# Fitting a helical minibinder to Gp37

The site on the Gp37 protein posed a problem of mixed chemistry. Its strands, loops and a short helix presented hydrophobic side chains among charged and polar groups, so a binder had to cover nonpolar surface while leaving the polar groups with either water or a partner.

Target sequence: MAATVEIIDALVARLQARLPGLQVEYFPERPAEYRLNHPAGALLVSYLSSQFAAPVDAGIVAQPRTLKLSVTVVLRQLNGRTGAVAVLDDVRRALVGYRLPDCRKLQAAGERFLGQNSNLWQYATDFTALAMQVEEDEVDADPRLSQVNHEEHP

Starting minibinder, 90 residues: MKTLEEFLKELREEMREVIEAGVKGEIDEEEYEDKKIFFFLWLQRYISIAKEELKKELGFEKPEEVREYLMKYFNKEWEKELEEQKKRNQ

In silico complex, binder last:
């Protein structure tokens, strides 16, 4: 089962491949350290939350997990083929139906205007992915347990 | 996971740092505006993550009221801090 960071890395990589004319990166941890270095704009990727349903099995903990993921769109134009509205369409085309590691196909979940400052148009477009949260197998998770062969450790 | 108080403290610290860099000329106007924009994007992202908790703590009935309130509050705090720092650097 893929780690959350692997899922987010795959999302970033998909957007980089499909929208190479934009700066695509993780949402910055600190605004003071960030600078928009791309003349056209940026896509900023966030993991927002997960919701966990009740376990589907009485014998092991295996829970449906719905991840909520967000792409913040920051562009210097609103209209036209390279504007924010067109980029939102391109992001949805790139992601809706795409499979992240160990997830069902992404679905669009919402899209909203965030603001406009100077010539920077800001939107967020959100997606959900269905995965499973499964209990860790103690043998696989502990290298000492999985590497202890009875023939070698009398 | 950060508490609301811890997050608000970080927001104020980040705001002051960006304003200080701009007032002291350590960054140019374009970089200052970019960082200001990302401060409010950062705030909006937090609101998206925590809007049910924020609604409850702030006493609103609707989550959309949270965004409006906090955006207005921090825009005012930004201008207040900017004016205060300009006075210190005159």
């Amino acid at each position: 089962m893929a780690a959350t960071v692997e899922i987010i890395d795959a999302l970033v990589a998909r957007l980089q491949a499909r929208l190479p004319g934009l700066q695509v990166e993780y949402f910055p941890e600190r605004p003071a350290e960030y600078r928009l270095n791309h003349p056209a704009g940026a896509l900023l990727v966030s993991y927002l939350s997960s919701q966990f349903a009740a376990p589907v099995d009485a014998g092991i903990v295996a829970q449906p997990r719905t991840l909520k993921l967000s792409v913040t769109v920051v562009l210097r134009q609103l209209n036209g083929r390279t504007g924010a509205v067109a980029v939102l369409d391109d992001v949805r085309r790139a992601l809706v139906g795409y499979r992240l590691p160990d997830c069902r196909k992404l679905q669009a979940a919402g899209e909203r205007f965030l603001g406009q400052n100077s010539n920077l148009w800001q939107y967020a477009t959100d997606f959900t992915a269905l995965a499973m949260q499964v209990e860790e197998d103690e043998v696989d998770a502990d290298p000492r347990l999985s590497q202890v062969n009875h023939e070698e450790h009398p | 996971m950060k508490t609301l108080e811890e997050f608000l403290k970080e927001l104020r610290e980040e705001m002051r740092e960006v304003i200080e860099a701009g007032v002291k000329g350590e960054i140019d106007e374009e970089e200052y505006e970019d960082k200001k924009i990302f401060f409010f994007l950062w705030l909006q992202r937090y609101i998206s993550i925590a809007k049910e908790e924020l609604k409850k703590e702030l006493g609103f009935e609707k989550p959309e009221e949270v965004r409006e309130y906090l955006m207005k509050y921090f825009n005012k705090e930004w201008e207040k801090e900017l004016e205060e720092q300009k006075k210190r650097n005159q």

All structures and binding outcomes described here were computed rather than measured. Each candidate was made by substitution in the current lead, the best binder design up to that point, and was compared with it.

## The middle of helix 2

The candidate I37->V + F38->I + P63->E ranked better than the starting design and became the current lead. In binder helix 2, V37 kept the contacts of isoleucine with target N117 and L120 and added Q122. I38 still lay against target P31 and Y34, but lacked phenylalanine's reach to L36 and L44. Position 63, in helix 3, had no lasting contact either way.

Binder E30 and D34 gained salt bridges to target R76, while binder R67 lost a hydrogen bond to the backbone of target L114. The smaller side chains may have let the helix settle differently, though no single substitution could be credited.

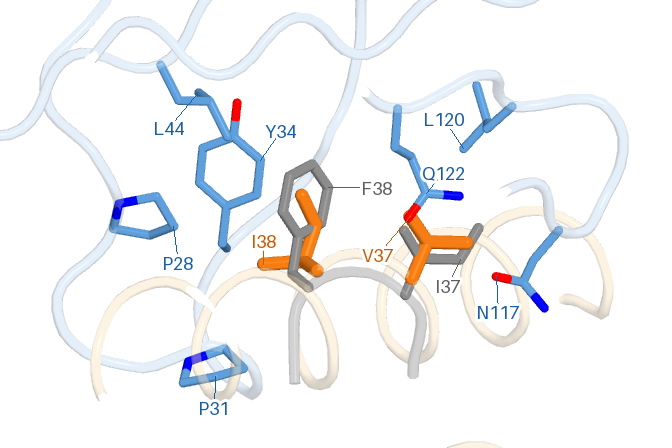
F38->I and I37->V near target P31, Y34, N117, L120 and Q122, with old side chains in gray, new ones in orange and target residues in blue. These views use one predicted model apiece and draw its polar contacts as dashes; only those that persist from model to model count as bonds in the text.

With L41->R + E64->A, computed binding went down sharply. Binder L41 had nestled among target F27, T72, V74, L114 and Q122, whereas E64 in helix 3 had made no persistent contact. The candidate could not be placed reliably on the target. Putting a charge into those largely nonpolar surroundings was the likelier cause.

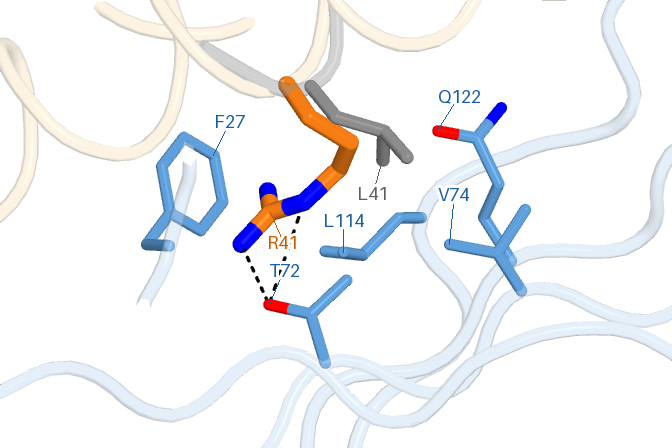
L41->R with target F27, T72, V74, L114 and Q122.

F39->H was predicted to improve binding and was carried forward. Phenylalanine had touched target P31, and the smaller, more polar histidine touched both P31 and A32. Binder F40 and S48 also gained contacts with target L114 and L48, respectively, although binder E14 lost contacts around P31. The benefit may therefore have come partly from a shift along the interface.

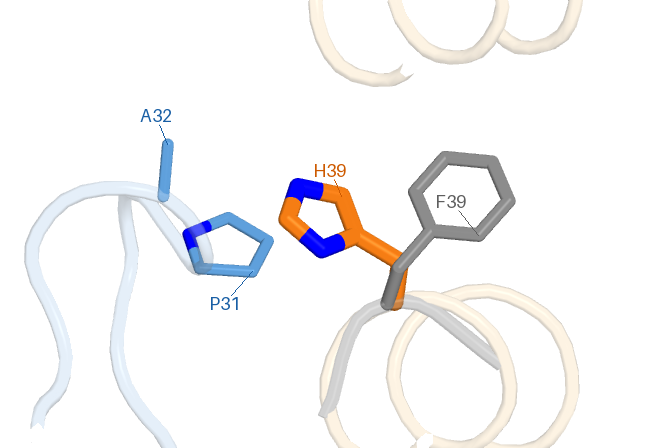
F39->H beside target P31 and A32.

L41->E ranked far worse. Glutamate still met target F27, T72 and Q122, but lost leucine's contacts with V74 and L114, and binder F40 also left L114. Stripping water from a carboxylate is costly without a compensating partner, so this isolated substitution suggested that position 41 needed a nonpolar side chain.

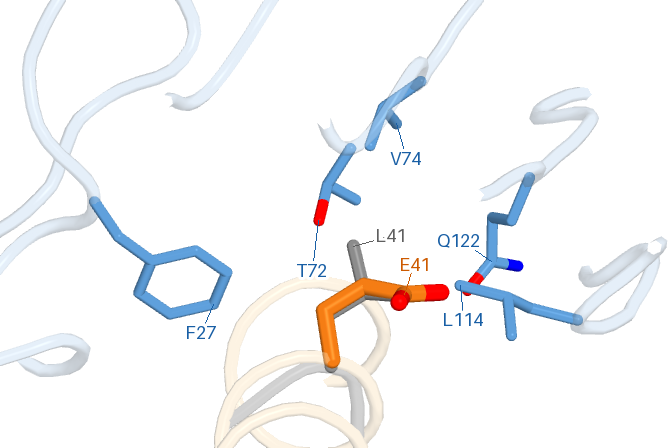
L41->E among target F27, T72, V74, L114 and Q122.

## Along the binding face of helix 2

The pair E31->Q + S48->T was predicted to impair binding and was dropped. Binder E31 had formed a salt bridge with target R35, which the neutral glutamine only grazed. Threonine at 48 preserved serine's contact with target L48 and its hydrogen bond to R112. The lost charge pair was the more visible explanation, but the effects were not separated.

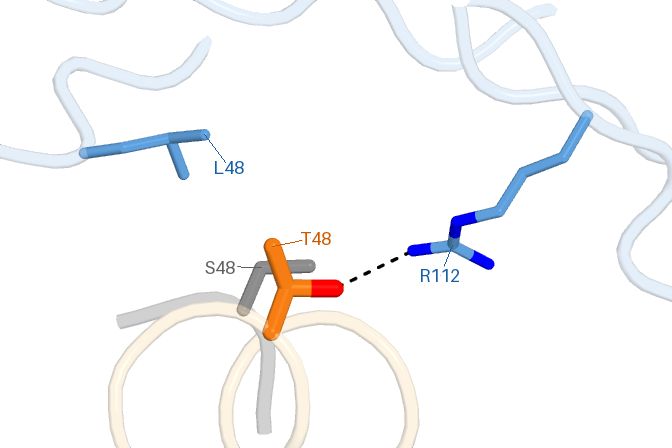
S48->T next to target L48 and R112.

A candidate carrying E33->S + W42->I was expected to be a much weaker binder. Binder E33 had only brushed target N117 and S118, and serine formed a hydrogen bond to S118. Isoleucine at 42 met target F27 and P31, as tryptophan had, but binder K35, H39 and R45 each lost an interaction. A branched aliphatic group may have been unable to replace the broad indole ring as a support for the helix.

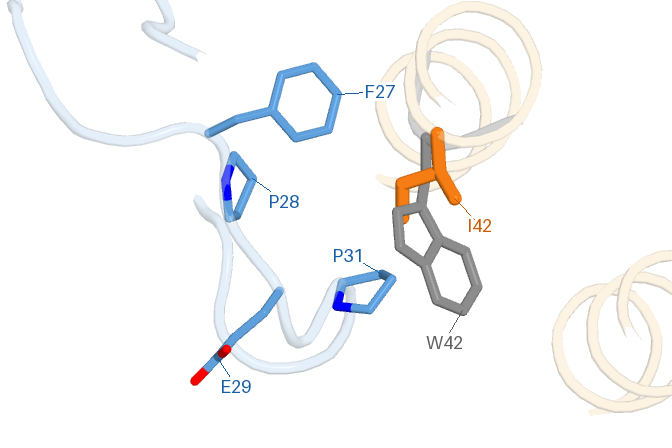
W42->I with target F27, P28, E29 and P31.

## Around the target's short helix

Computed binding went up with H39->L + M71->K, and both substitutions entered the current lead. Leucine kept the contact with target P31 and gave up histidine's contact with A32, whose backbone regained a hydrogen bond from binder E14. Position 71 in helix 3 had no stable contact before or after. Leucine favors helices and suits a nonpolar proline ring, but the contacts did not establish which substitution helped.

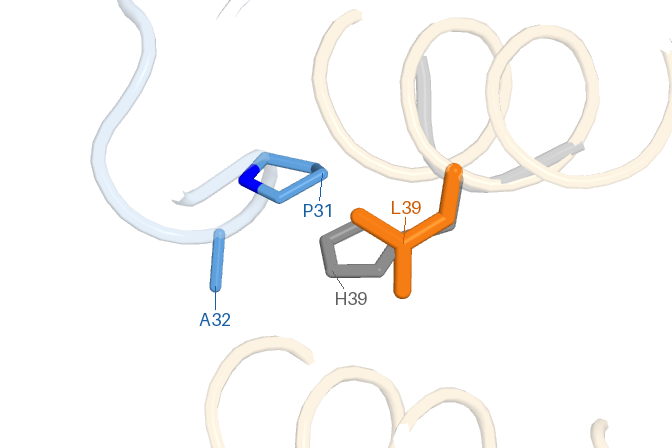
H39->L beside target P31 and A32.

E14->W + L39->V was predicted to be neutral, so the current lead stayed. In binder helix 1, tryptophan exchanged glutamate's hydrogen bond to the backbone of target A32 for wider packing across R30, P31 and A32. Valine, like leucine, touched target P31. Either both changes mattered little or their effects offset each other.

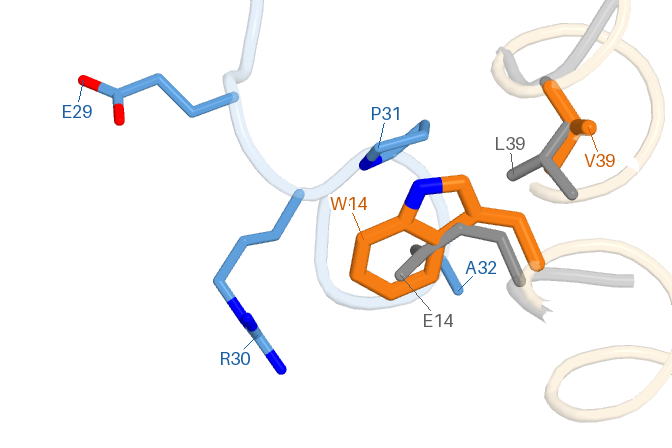
E14->W and L39->V with target E29, R30, P31 and A32.

The substitution I38->A ranked worse. Alanine still contacted target P31 and Y34, but binder E14 lost its hydrogen bond to target A32, and binder E17 no longer rested on that residue. A methyl group probably filled this space less completely than isoleucine, even with the same neighbors.

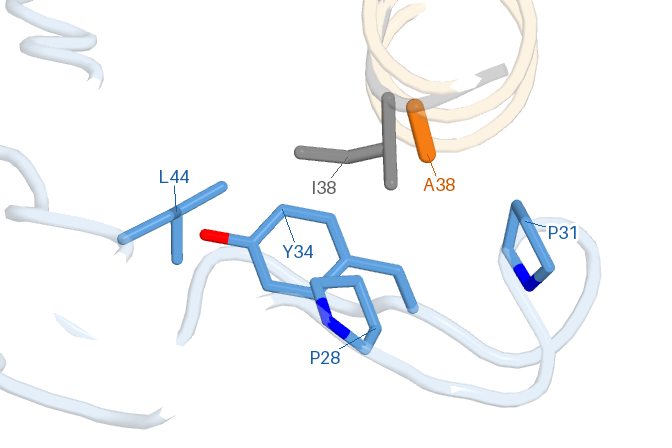
I38->A near target P28, P31, Y34 and L44.

## The target's strands and adjoining loops

R67->Q left computed binding about the same and was not kept. In binder helix 3, arginine had lain against target R112, bringing like charges together, while glutamine scarcely reached it. Relief from repulsion may have balanced the loss of packing.

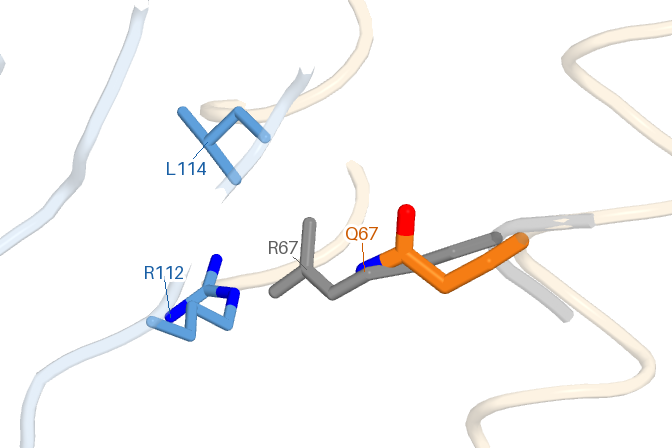
R67->Q with target R112 and L114.

E17->G + V37->I was predicted to be deleterious. Glycine in helix 1 removed a close approach to the like charge of target E33, but also the contact with A32. Isoleucine at 37 kept valine's partners, target N117, L120 and Q122, while binder L41 lost target V74 and L114. Glycine could have loosened its helix, or the extra bulk at 37 could have displaced L41.

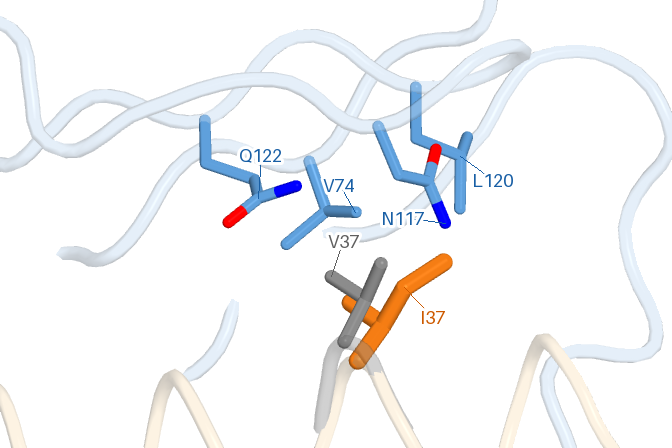
V37->I among target V74, N117, L120 and Q122.

The combination E30->Y + R45->M + R67->F ranked far worse. In the current lead, binder E30 had paired with target R76, binder R45 had lain against target F27 and hydrogen-bonded to S46, and binder R67 had touched target R112. No trustworthy bound arrangement emerged for the candidate. Losing the polar interactions of helix 2 was a plausible cause, though blame could not be assigned to one position.

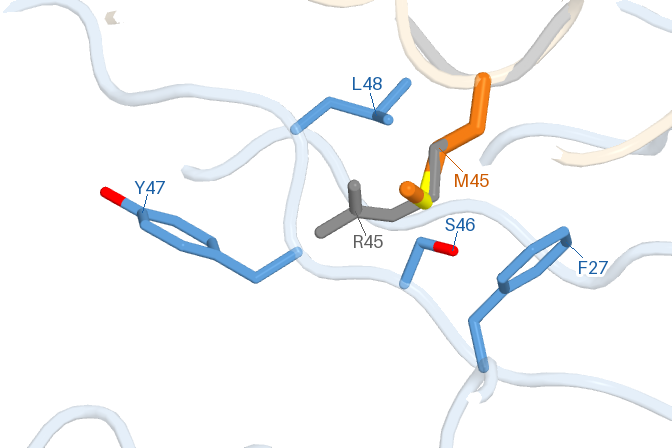
R45->M with target F27, S46, Y47 and L48.

## The surface at target P31 and A32

With L39->W, the design was expected to be a weaker binder. Tryptophan touched target P31, as leucine had, without finding another partner, and binder Q44 lost its contact with target L114. Together with the earlier result for phenylalanine, this suggested that large aromatic groups fitted position 39 less well.

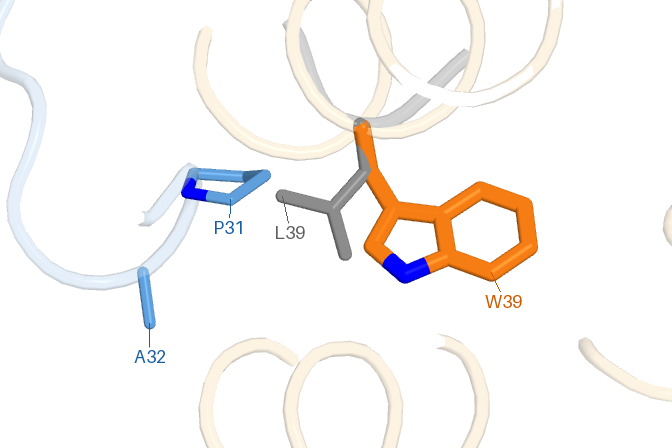
L39->W beside target P31 and A32.

E14->M was predicted to be beneficial and joined the current lead. Methionine gave up the hydrogen bond to the backbone of target A32, but lay against both P31 and A32. Binder E17 also lost its contact with A32 and its proximity to the negative charge of target E33. A flexible, nonpolar chain probably suited this small hydrophobic patch. Tryptophan had covered it too, but had been tried only alongside another substitution.

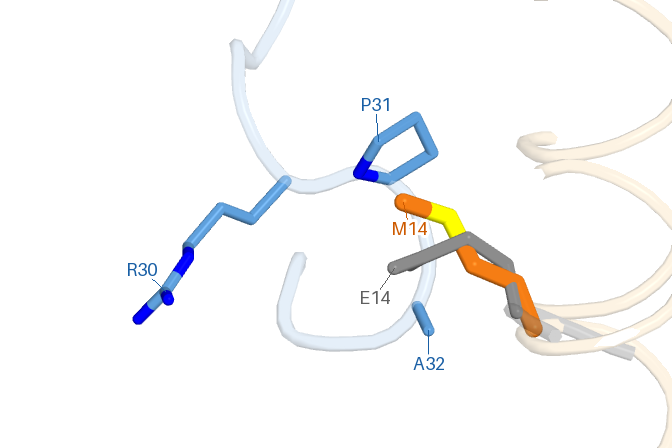
E14->M with target R30, P31 and A32.

## Toward either end of helix 2

Computed binding fell steeply with R45->F. Phenylalanine retained arginine's packing against target F27 and S46 and added L48, but could not hydrogen-bond to S46. Binder D34 also lost contact with target L36. The position appeared to need arginine's combination of a long, flexible stem and a polar tip more than additional hydrophobic contact.

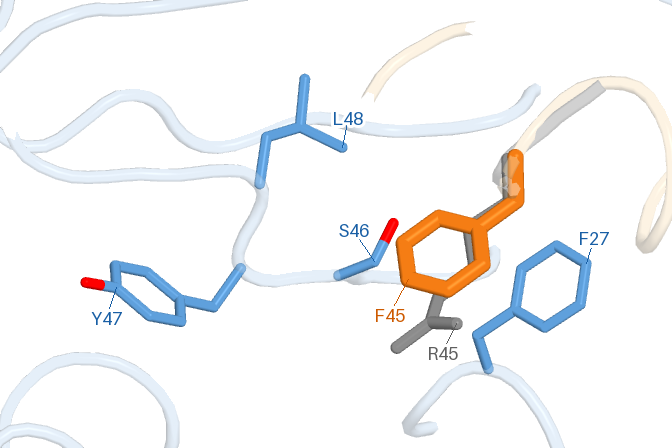
R45->F near target F27, S46, Y47 and L48.

E33->Q ranked about the same and was not adopted. Binder E33 had only skimmed target N117, and glutamine made similarly faint contact with N117 and S118. Charge seemed to matter little at this peripheral position.

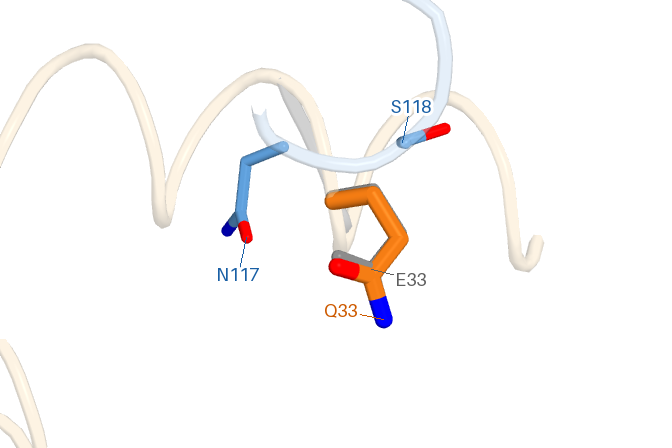
E33->Q beside target N117 and S118.

V18->D + E31->Q + I49->W was predicted to impair binding severely. Aspartate in helix 1 lost valine's contact with target A32, while position 31 hardly met target R35 in either form. Tryptophan at 49 kept the contact with target L48 and added a hydrogen bond to the backbone of Y47. Binder M14, K35 and L41 all lost interactions, suggesting that the new charge at 18, the bulk at 49, or both had disturbed the fit.

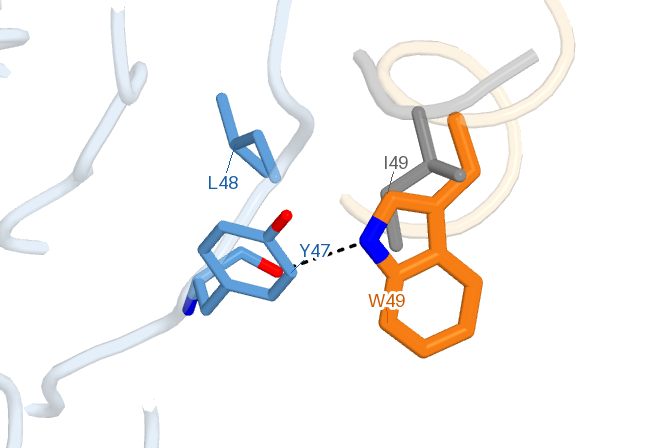
I49->W with target Y47 and L48.

## The whole interface

The best design was the candidate that introduced E14->M, and it ranked far better than the start. Its net substitutions were E14->M + I37->V + F38->I + F39->L + P63->E + M71->K, and its interface was modelled with confidence.

Final sequence: MKTLEEFLKELREMMREVIEAGVKGEIDEEEYEDKKVILFLWLQRYISIAKEELKKELGFEKEEEVREYLKKYFNKEWEKELEEQKKRNQ

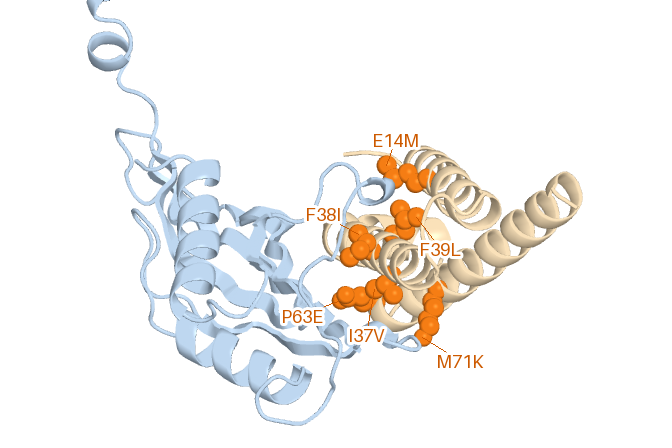
The final complex, with the target in pale blue, the binder in pale orange and side chains that differ from the start as orange spheres.

The predictions favored an interface carried by binder helix 2, with leucine at 41 against the target's strands, tryptophan at 42 across target F27 and P31, and arginine at 45 hydrogen-bonded to target S46. Around these they favored moderately sized nonpolar side chains: binder V37, I38 and L39, with M14 and V18 covering the target's short helix. The preferred design also paired acidic residues at 30 and 34 with target R76, and binder K35 with the target backbone, although these were not tested individually.

Binder positions 33 and 67 tolerated glutamine. The clearest things to avoid were charge at 41, phenylalanine at 45, alanine at 38 and large aromatic rings at 39. Combined substitutions also argued, less directly, against shrinking W42 or placing glycine at 17 or aspartate at 18.